# Designing a minibinder for a Lactobacillales acetyltransferase

Target, an acetyltransferase from Lactobacillales: MFLIKKLENPTQEEINCILDIWLNSNIEAHSFIPKDYWLNNYDDVKSALPKAELLVSYDLETITGFLGLIDGYIAGIFVKSKYRSLGIGSKLLDTAREHNNKLVLNVYSKNLKAIEFYSNNGFKKVKESIDLETNEPEYQFIWTKK

Starting binder: RKYSRSELLRKIRKLFERIFGRPWSESSAESFLDYLESERDEGGDSEAADKFFDFLEELDDDDDEDDEEGEELLELALRAMLYFLLRKMAAFR

Here is the predicted structure of the unmutated complex.
């Protein structure tokens, strides 16, 4: 049904599509953070994305979601709203687990759905801190392969 | 300290431009330096950030950027900058 692939040498069109998923998802999920925070970081994230490991979910040729990864750090898992609740997020995560013995991520404490997702997927909270740029509380979660 | 804050910011912006092919705003570079300092002071989890900051503070600006030390600095900068920039994606939807 959905194909998960590591995206090598992404085209500009692919990067723009992924950026739109990232931007819209964060605005929707993080209403407690001003929209301008995400807009002001758009260009920096656009510059960084091609240098990260990108696991991408496809329905035929349509990008439906992605996972950003660097050295075992999960930058995020995002699924287009139309395609949510179909197990795509879990499949992206399972793909990341195939080649990583430890995965780390940060999540804002107010993002209750993300906290539930990672907790149900074997992640454990190991640290609480304040995100300096947004002044919002965040948790660090770790998953380790047995 | 070997370098002032303004000297560190200049070195950071130069490395960013070399890696990503565009100028980095003063405010973004300031935020990145604040991040590096916070990771060191709080015993942060990013080994790349700590190693990068150590190299940034120790290597002379006048040394050859194309030698083995300069190449290691670029690799550490890439890792630290990617981690800093991409953790801004921090959400599941």
């Amino acid at each position: 049904m959905f194909l998960i692939k590591k995206l090598e040498n992404p085209t500009q069109e692919e990067i723009n599509c992924i950026l739109d998923i990232w931007l819209n998802s964060n605005i929707e999920a993080h209403s407690f953070i001003p929209k301008d925070y995400w807009l002001n970081n758009y260009d920096d994230v656009k510059s960084a994305l091609p240098k990260a490991e990108l696991l991408v979910s496809y329905d035929l040729e349509t990008i439906t979601g992605f996972l950003g990864l660097i050295d075992g750090y999960i930058a995020g898992i995002f699924v287009k709203s139309k395609y949510r609740s179909l197990g795509i997020g879990s499949k992206l995560l399972d793909t990341a687990r195939e080649h990583n013995n430890k995965l780390v991520l940060n999540v804002y404490s107010k993002n209750l759905k993300a906290i539930e997702f990672y907790s149900n997927n074997g992640f454990k909270k190991v640290k609480e801190s304040i995100d300096l740029e947004t002044n919002e509380p965040e948790y660090q979660f770790i998953w380790t392969k047995k | 300290r070997k370098y002032s804050r303004s000297e560190l910011l200049r070195k950071i912006r130069k490395l960013f431009e070399r890696i990503f092919g565009r100028p980095w705003s003063e405010s973004s570079a300031e935020s990145f330096l604040d991040y590096l300092e916070s990771e060191r002071d709080e015993g942060g989890d990013s080994e790349a950030a700590d190693k990068f900051f150590d190299f940034l503070e120790e290597l002379d600006d006048d040394d050859d950027e194309d030698d083995e030390e300069g190449e290691e600095l670029l690799e550490l900068a890439l890792r630290a900058m990617l981690y800093f920039l991409l953790r801004k994606m921090a959400a599941f939807r």

All structures, and all verdicts on whether binding rises, falls or holds, are computed rather than measured.

## Step 1

Problem: Would the binder mutations L82E/R93D help or hurt the interaction with the target?

Solution: Hurt, and badly, by prediction. In helix 4, L82 rests against the target's A48, K51 and I70, whereas glutamate keeps only K51. At the binder's tip, D93 lies against target F117, giving up arginine's salt bridge to target E28 and backbone hydrogen bonds to I77 and V79. Either loss could be responsible. The starting design remains the baseline.

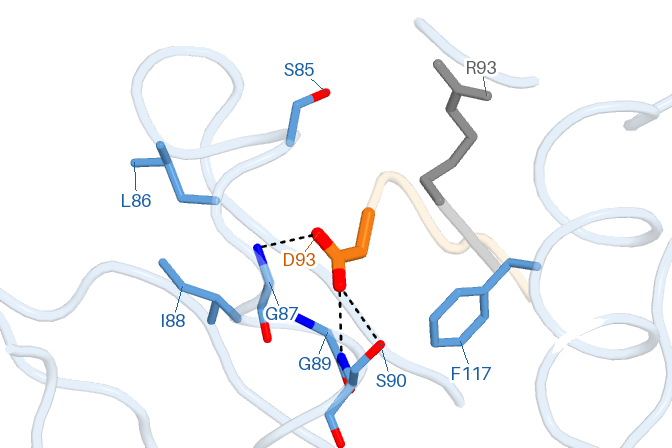
R93D near target S85, I88 and F117, with the old binder laid onto the new pose (old side chain gray, new orange, target blue). These views use one predicted model apiece and draw its polar contacts as dashes; the discussion ignores those that don't recur across predictions.

## Step 2

Problem: Will the target be bound less tightly after L86N/R87S?

Solution: Yes, less tightly in the model. N86 trades leucine's contact with target A48 for I70 and A75, hydrogen-bonding to the latter's backbone. S87 loses arginine's contact with target Y73. Small polar groups apparently fail to replace this packing, and both are dropped.

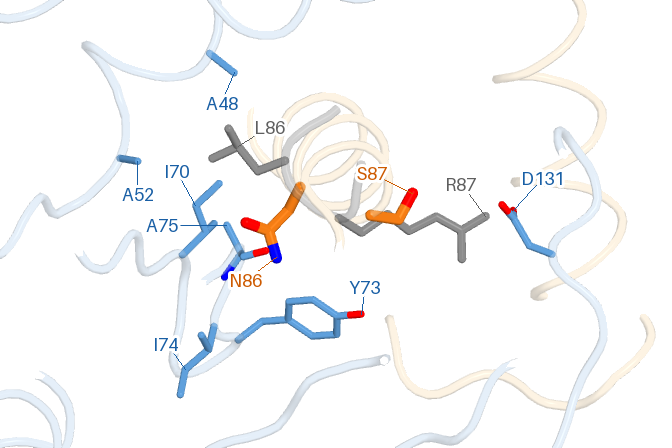
L86N/R87S among target A48, I70, Y73 and A75.

## Step 3

Problem: Should I expect Y83H/F92G to leave binding intact, or change it?

Solution: Expect a change for the better. Y83 leans on target Y73, while H83 meets target I70 and hydrogen-bonds to D71, a natural partner for its polar ring. In the tail, G92 gives up phenylalanine's contact with target F117 and only grazes the surface. Either mutation may supply the gain, and both enter the baseline.

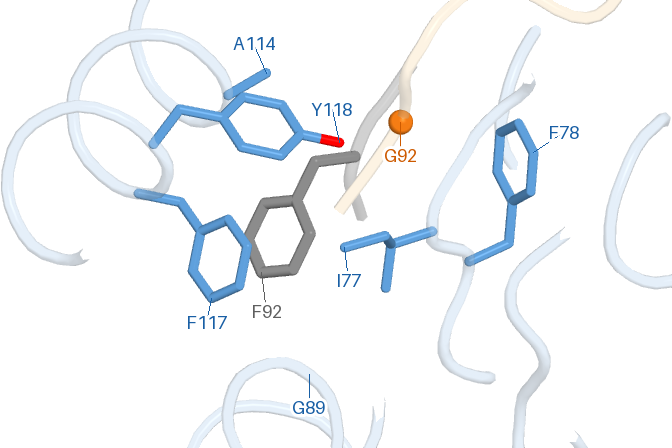
F92G beside target I77, F78, F117 and Y118.

## Step 4

Problem: Would A91R/G92N help or hurt the interaction?

Solution: Hurt, with a large predicted loss. A91 fits against target L105 and Y118 and pairs its backbone with that of N106. R91 instead forms salt bridges with target D131 and E138, while N92 hydrogen-bonds to target N26. Binder H83 also loses target D71. Larger side chains may displace the tail at a cost the new bonds cannot repay. The baseline stands.

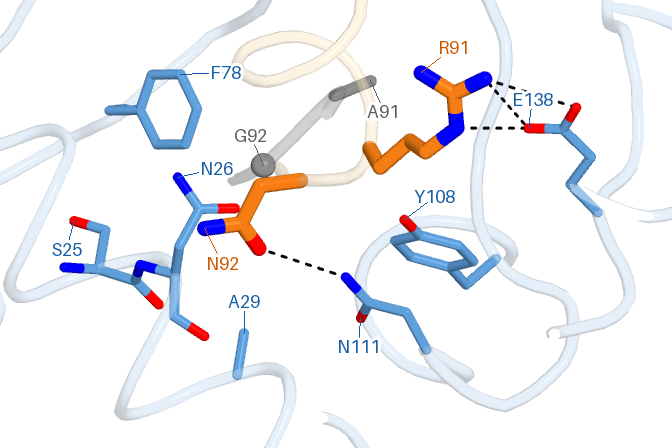
A91R/G92N among target N26, F78, Y108 and E138.

## Step 5

Problem: Will the target be held less tightly after L85N/R93K?

Solution: Yes, predicted binding weakens. L85 sits against target D44 and A48, which asparagine only brushes. K93 keeps target F117 but loses A114 and the backbone bond to I77. A new salt bridge from binder D45 to target K127 seems insufficient compensation, and neither mutation is kept.

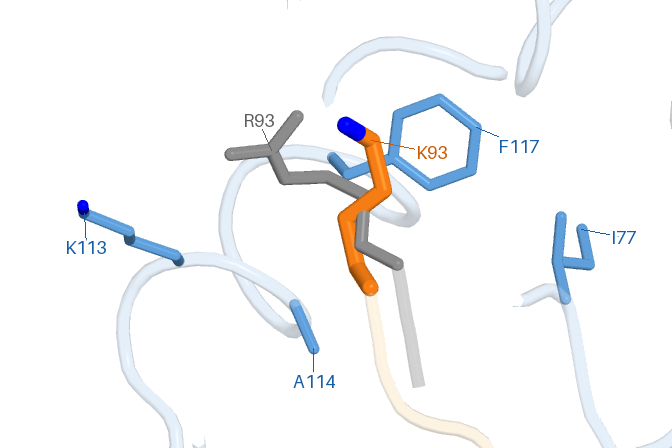
R93K near target I77, K113, A114 and F117.

## Step 6

Problem: Should I expect M89L/A91G to preserve binding, or change it?

Solution: Change it, for the better, the model says. L89 retains most of methionine's hydrophobic pocket, namely target W22, V45, F66, A75 and F78. G91 swaps the backbone bond to target N106 for hydrogen bonds to A75, I77 and Y118. Lacking a side chain may let it approach the target's strand closely, though its effect is not isolated. Both mutations join the baseline.

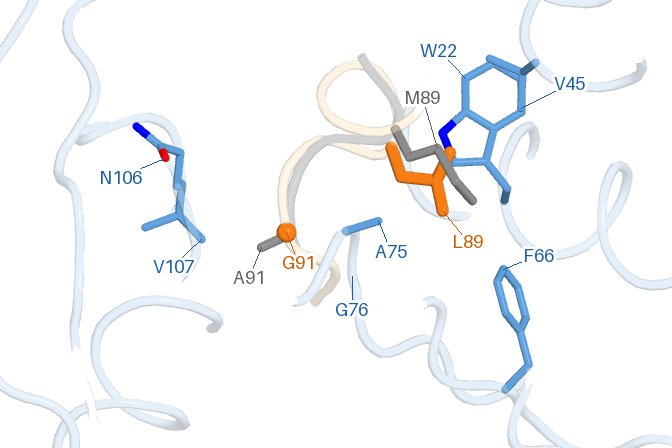
M89L/A91G among target W22, V45, F66, A75 and N106.

## Step 7

Problem: Would L89I/G91L help or hurt?

Solution: Hurt severely, according to the prediction. I89 leaves the pocket for target N106, V107 and Y108. L91 touches target A29 and loses glycine's hydrogen bonds. Branching close to the backbone at 89, bulk at 91, or both may spoil the fit. The baseline is unchanged.

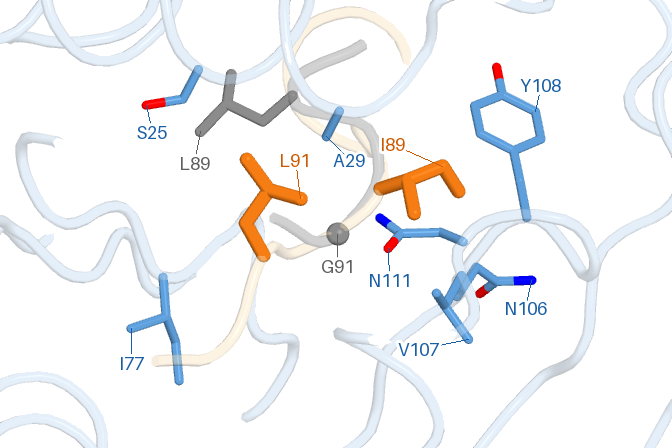
L89I/G91L near target A29, N106, V107 and Y108, with the old binder laid onto the new pose.

## Step 8

Problem: Will the target be bound less tightly after S38K/F84Y?

Solution: No, about equally tightly, as computed. Both original residues make only glancing contact. K38, in helix 2, adds a hydrogen bond to the backbone of target I130, and Y84 adds one to target E133 as binder S31 loses its own. The new bonds may do little more than replace bonds to water. Neither mutation is adopted.

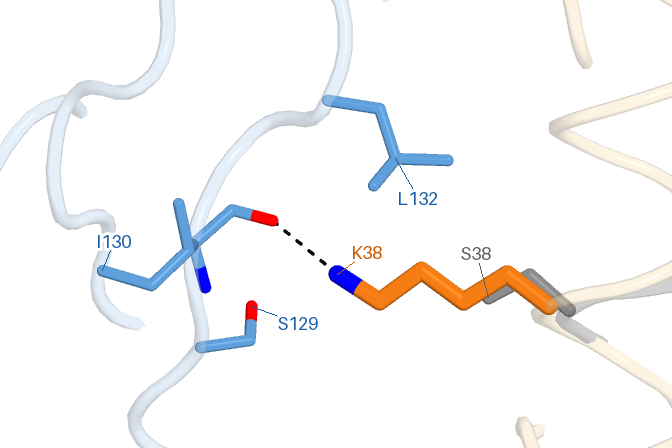
S38K beside target S129, I130 and L132.

## Step 9

Problem: Should I expect F20H/K88Y to leave binding intact, or change it?

Solution: Expect a change, much for the worse. In helix 1, H20 loses phenylalanine's contact with target K51 and bonds to the backbone of target D44. Y88 replaces lysine's salt bridge to target E133 with a hydrogen bond and loses N41. The binder shifts, and its R22 releases target D43 and S47, suggesting that one or both original residues help set its position. Both stay in the baseline.

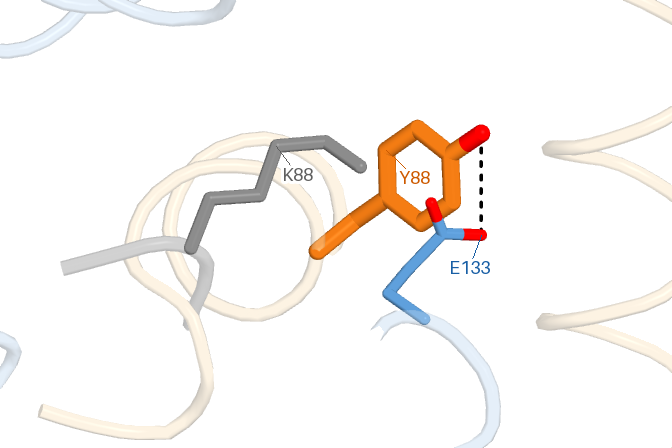
K88Y beside target E133, with the old binder laid onto the new pose.

## Step 10

Problem: Would R79E/R93W help or hurt the interaction?

Solution: Neither, really, in the prediction. E79 turns a salt bridge with target D71 into a meeting of like charges. W93 loses the bridge to target E28, but relieves repulsion from R84 and K113, lies against A114 and F117, and keeps the backbone bond to I77. Gains and losses may cancel. The baseline stays.

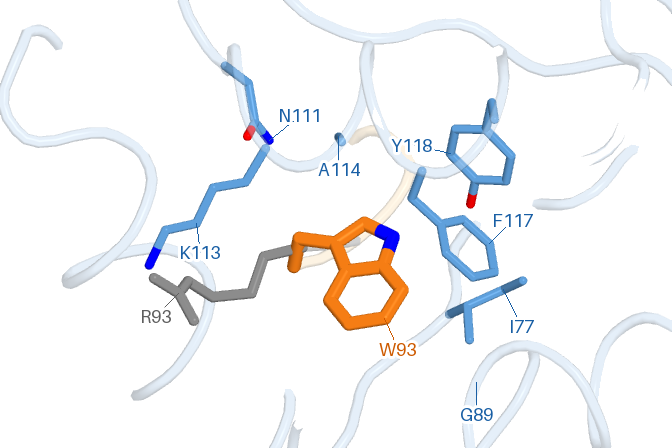
R93W among target I77, K113, A114 and F117.

## Step 11

Problem: Will the target be bound less tightly after L82K/L85R?

Solution: Yes, far less tightly, by prediction. Both leucines cover target A48, and charged replacements would plausibly be costly to bury there. The variant cannot be placed reliably on the target, so its contacts are unknown. It is discarded.

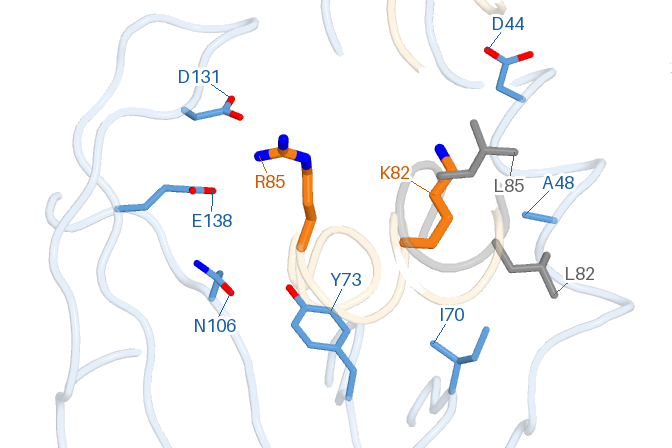
L82K/L85R near target D44, A48 and I70, with the variant laid onto the earlier design's pose.

## Step 12

Problem: Should I expect L85R/A90L to preserve binding, or change it?

Solution: Expect it to worsen sharply. In the baseline, L85 contacts target D44 and A48, and A90 nestles against target W38 and Y108. Again no trustworthy pose emerges. Suspicion falls on the recurring L85R, although extra bulk at 90 could contribute. Neither is kept.

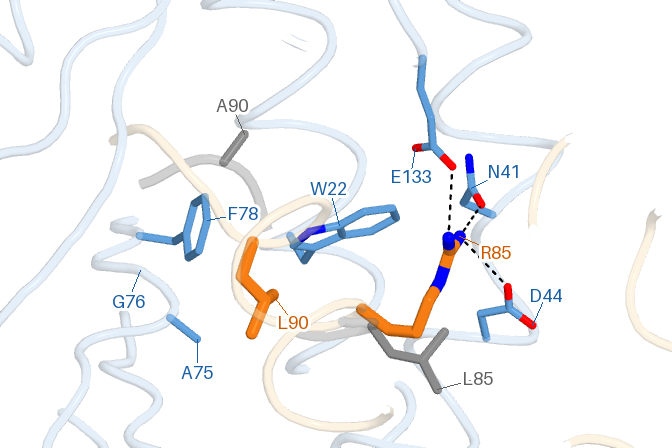
L85R/A90L with target W22, N41, D44 and F78.

## Step 13

Problem: Would L82R/H83N help or hurt?

Solution: Hurt, in the model. R82 loses target A48 and forms a salt bridge with D71, while binder R79 loses its own. N83 lacks histidine's bond to target D71 and scarcely reaches I70. One new charge pair seems a poor exchange for these contacts, and the baseline holds.

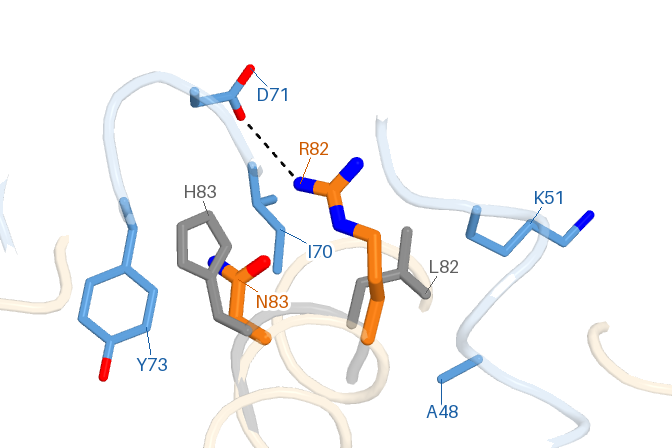
L82R/H83N beside target A48, K51, I70 and D71.

## Step 14

Problem: Will the target be held less tightly after S31P/E42S?

Solution: No, predicted binding is about the same. In helix 2, P31 still touches target E133 but cannot donate serine's hydrogen bond, which suggests that bond is dispensable. Position 42 only skims target K127 before and after. The baseline is retained.

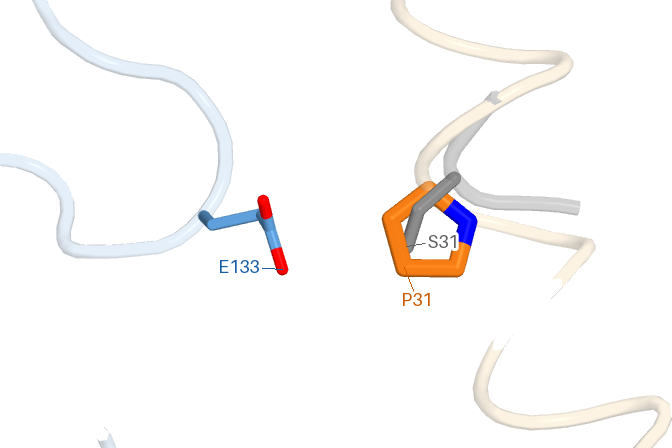
S31P beside target E133.

## Step 15

Problem: Should I expect G92N/R93F to leave binding intact, or change it?

Solution: Expect a change for the worse. N92 contacts target R84 and loses glycine's backbone bond to N111. F93 finds hydrophobic company in target A114, F117 and Y118, but forfeits the E28 salt bridge and I77 backbone bond. The binder shifts, breaking the bond from its H83 to target D71, which may outweigh the new packing. Both mutations are dropped.

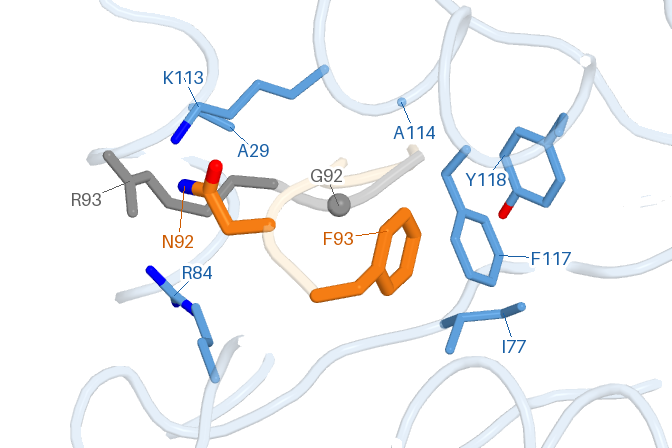
G92N/R93F near target I77, R84, F117 and Y118, with the old binder laid onto the new pose.

## Step 16

Problem: Would S31F/L89I help or hurt the interaction?

Solution: Hurt greatly, as modelled. F31 touches target E133 without a hydrogen bond. I89 stays in the pocket but loses target F66 and N26, and binder G91 loses its bond to target A75. Since step 14 tolerates losing the bond at 31, isoleucine's shape is the likelier cause, though this is unproven. The baseline stands.

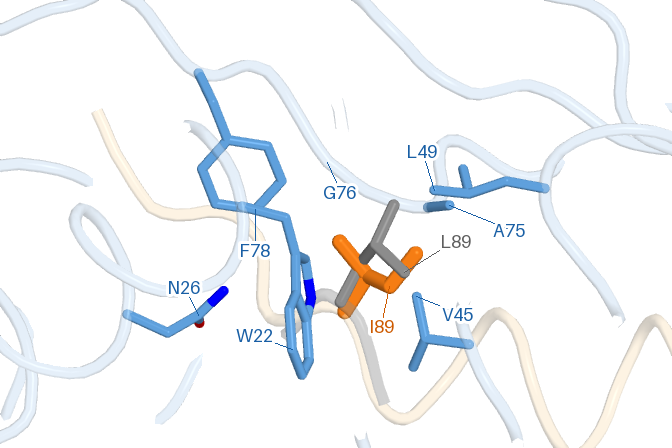
L89I among target W22, N26, V45, A75 and F78.

## What this target wants

The best design carries Y83H/M89L/A91G/F92G: RKYSRSELLRKIRKLFERIFGRPWSESSAESFLDYLESERDEGGDSEAADKFFDFLEELDDDDDEDDEEGEELLELALRAMLHFLLRKLAGGR

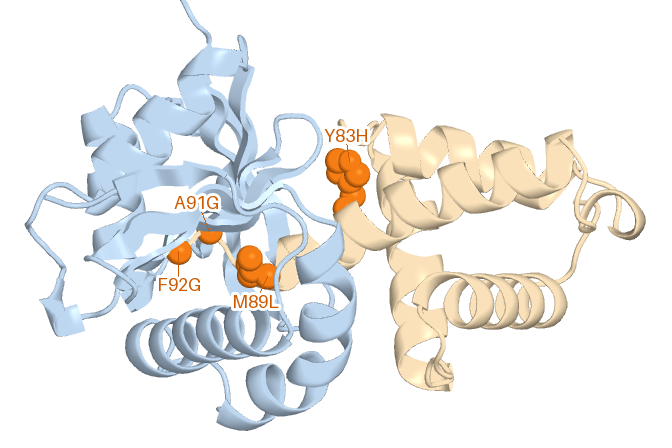
The final complex, with the target pale blue, the binder pale orange and side chains that differ from the start as orange spheres.

The predictions favor a hydrophobic face on binder helix 4, with L82, L85 and L86 around target A48, and L89 in the pocket lined by target W22, V45, F66 and F78. Polar partners border this face: binder H83 bonds to target D71, and binder K88 to target N41 and E133. Farther away, the binder's aromatic F20 rests on target S47 and K51, and its R22 pairs with target D44. In the tail, the favored design has glycines at 91 and 92 that bond through their backbones. Arginine or tryptophan at 93 preserves the backbone bond to target I77.

The predictions disfavor designs with charged or polar residues at binder positions 82, 85 or 86, isoleucine at 89, bulk at 91 or asparagine at 92, and show little reward for extra peripheral hydrogen bonds. Because the mutations come in pairs, each single-position preference remains an inference.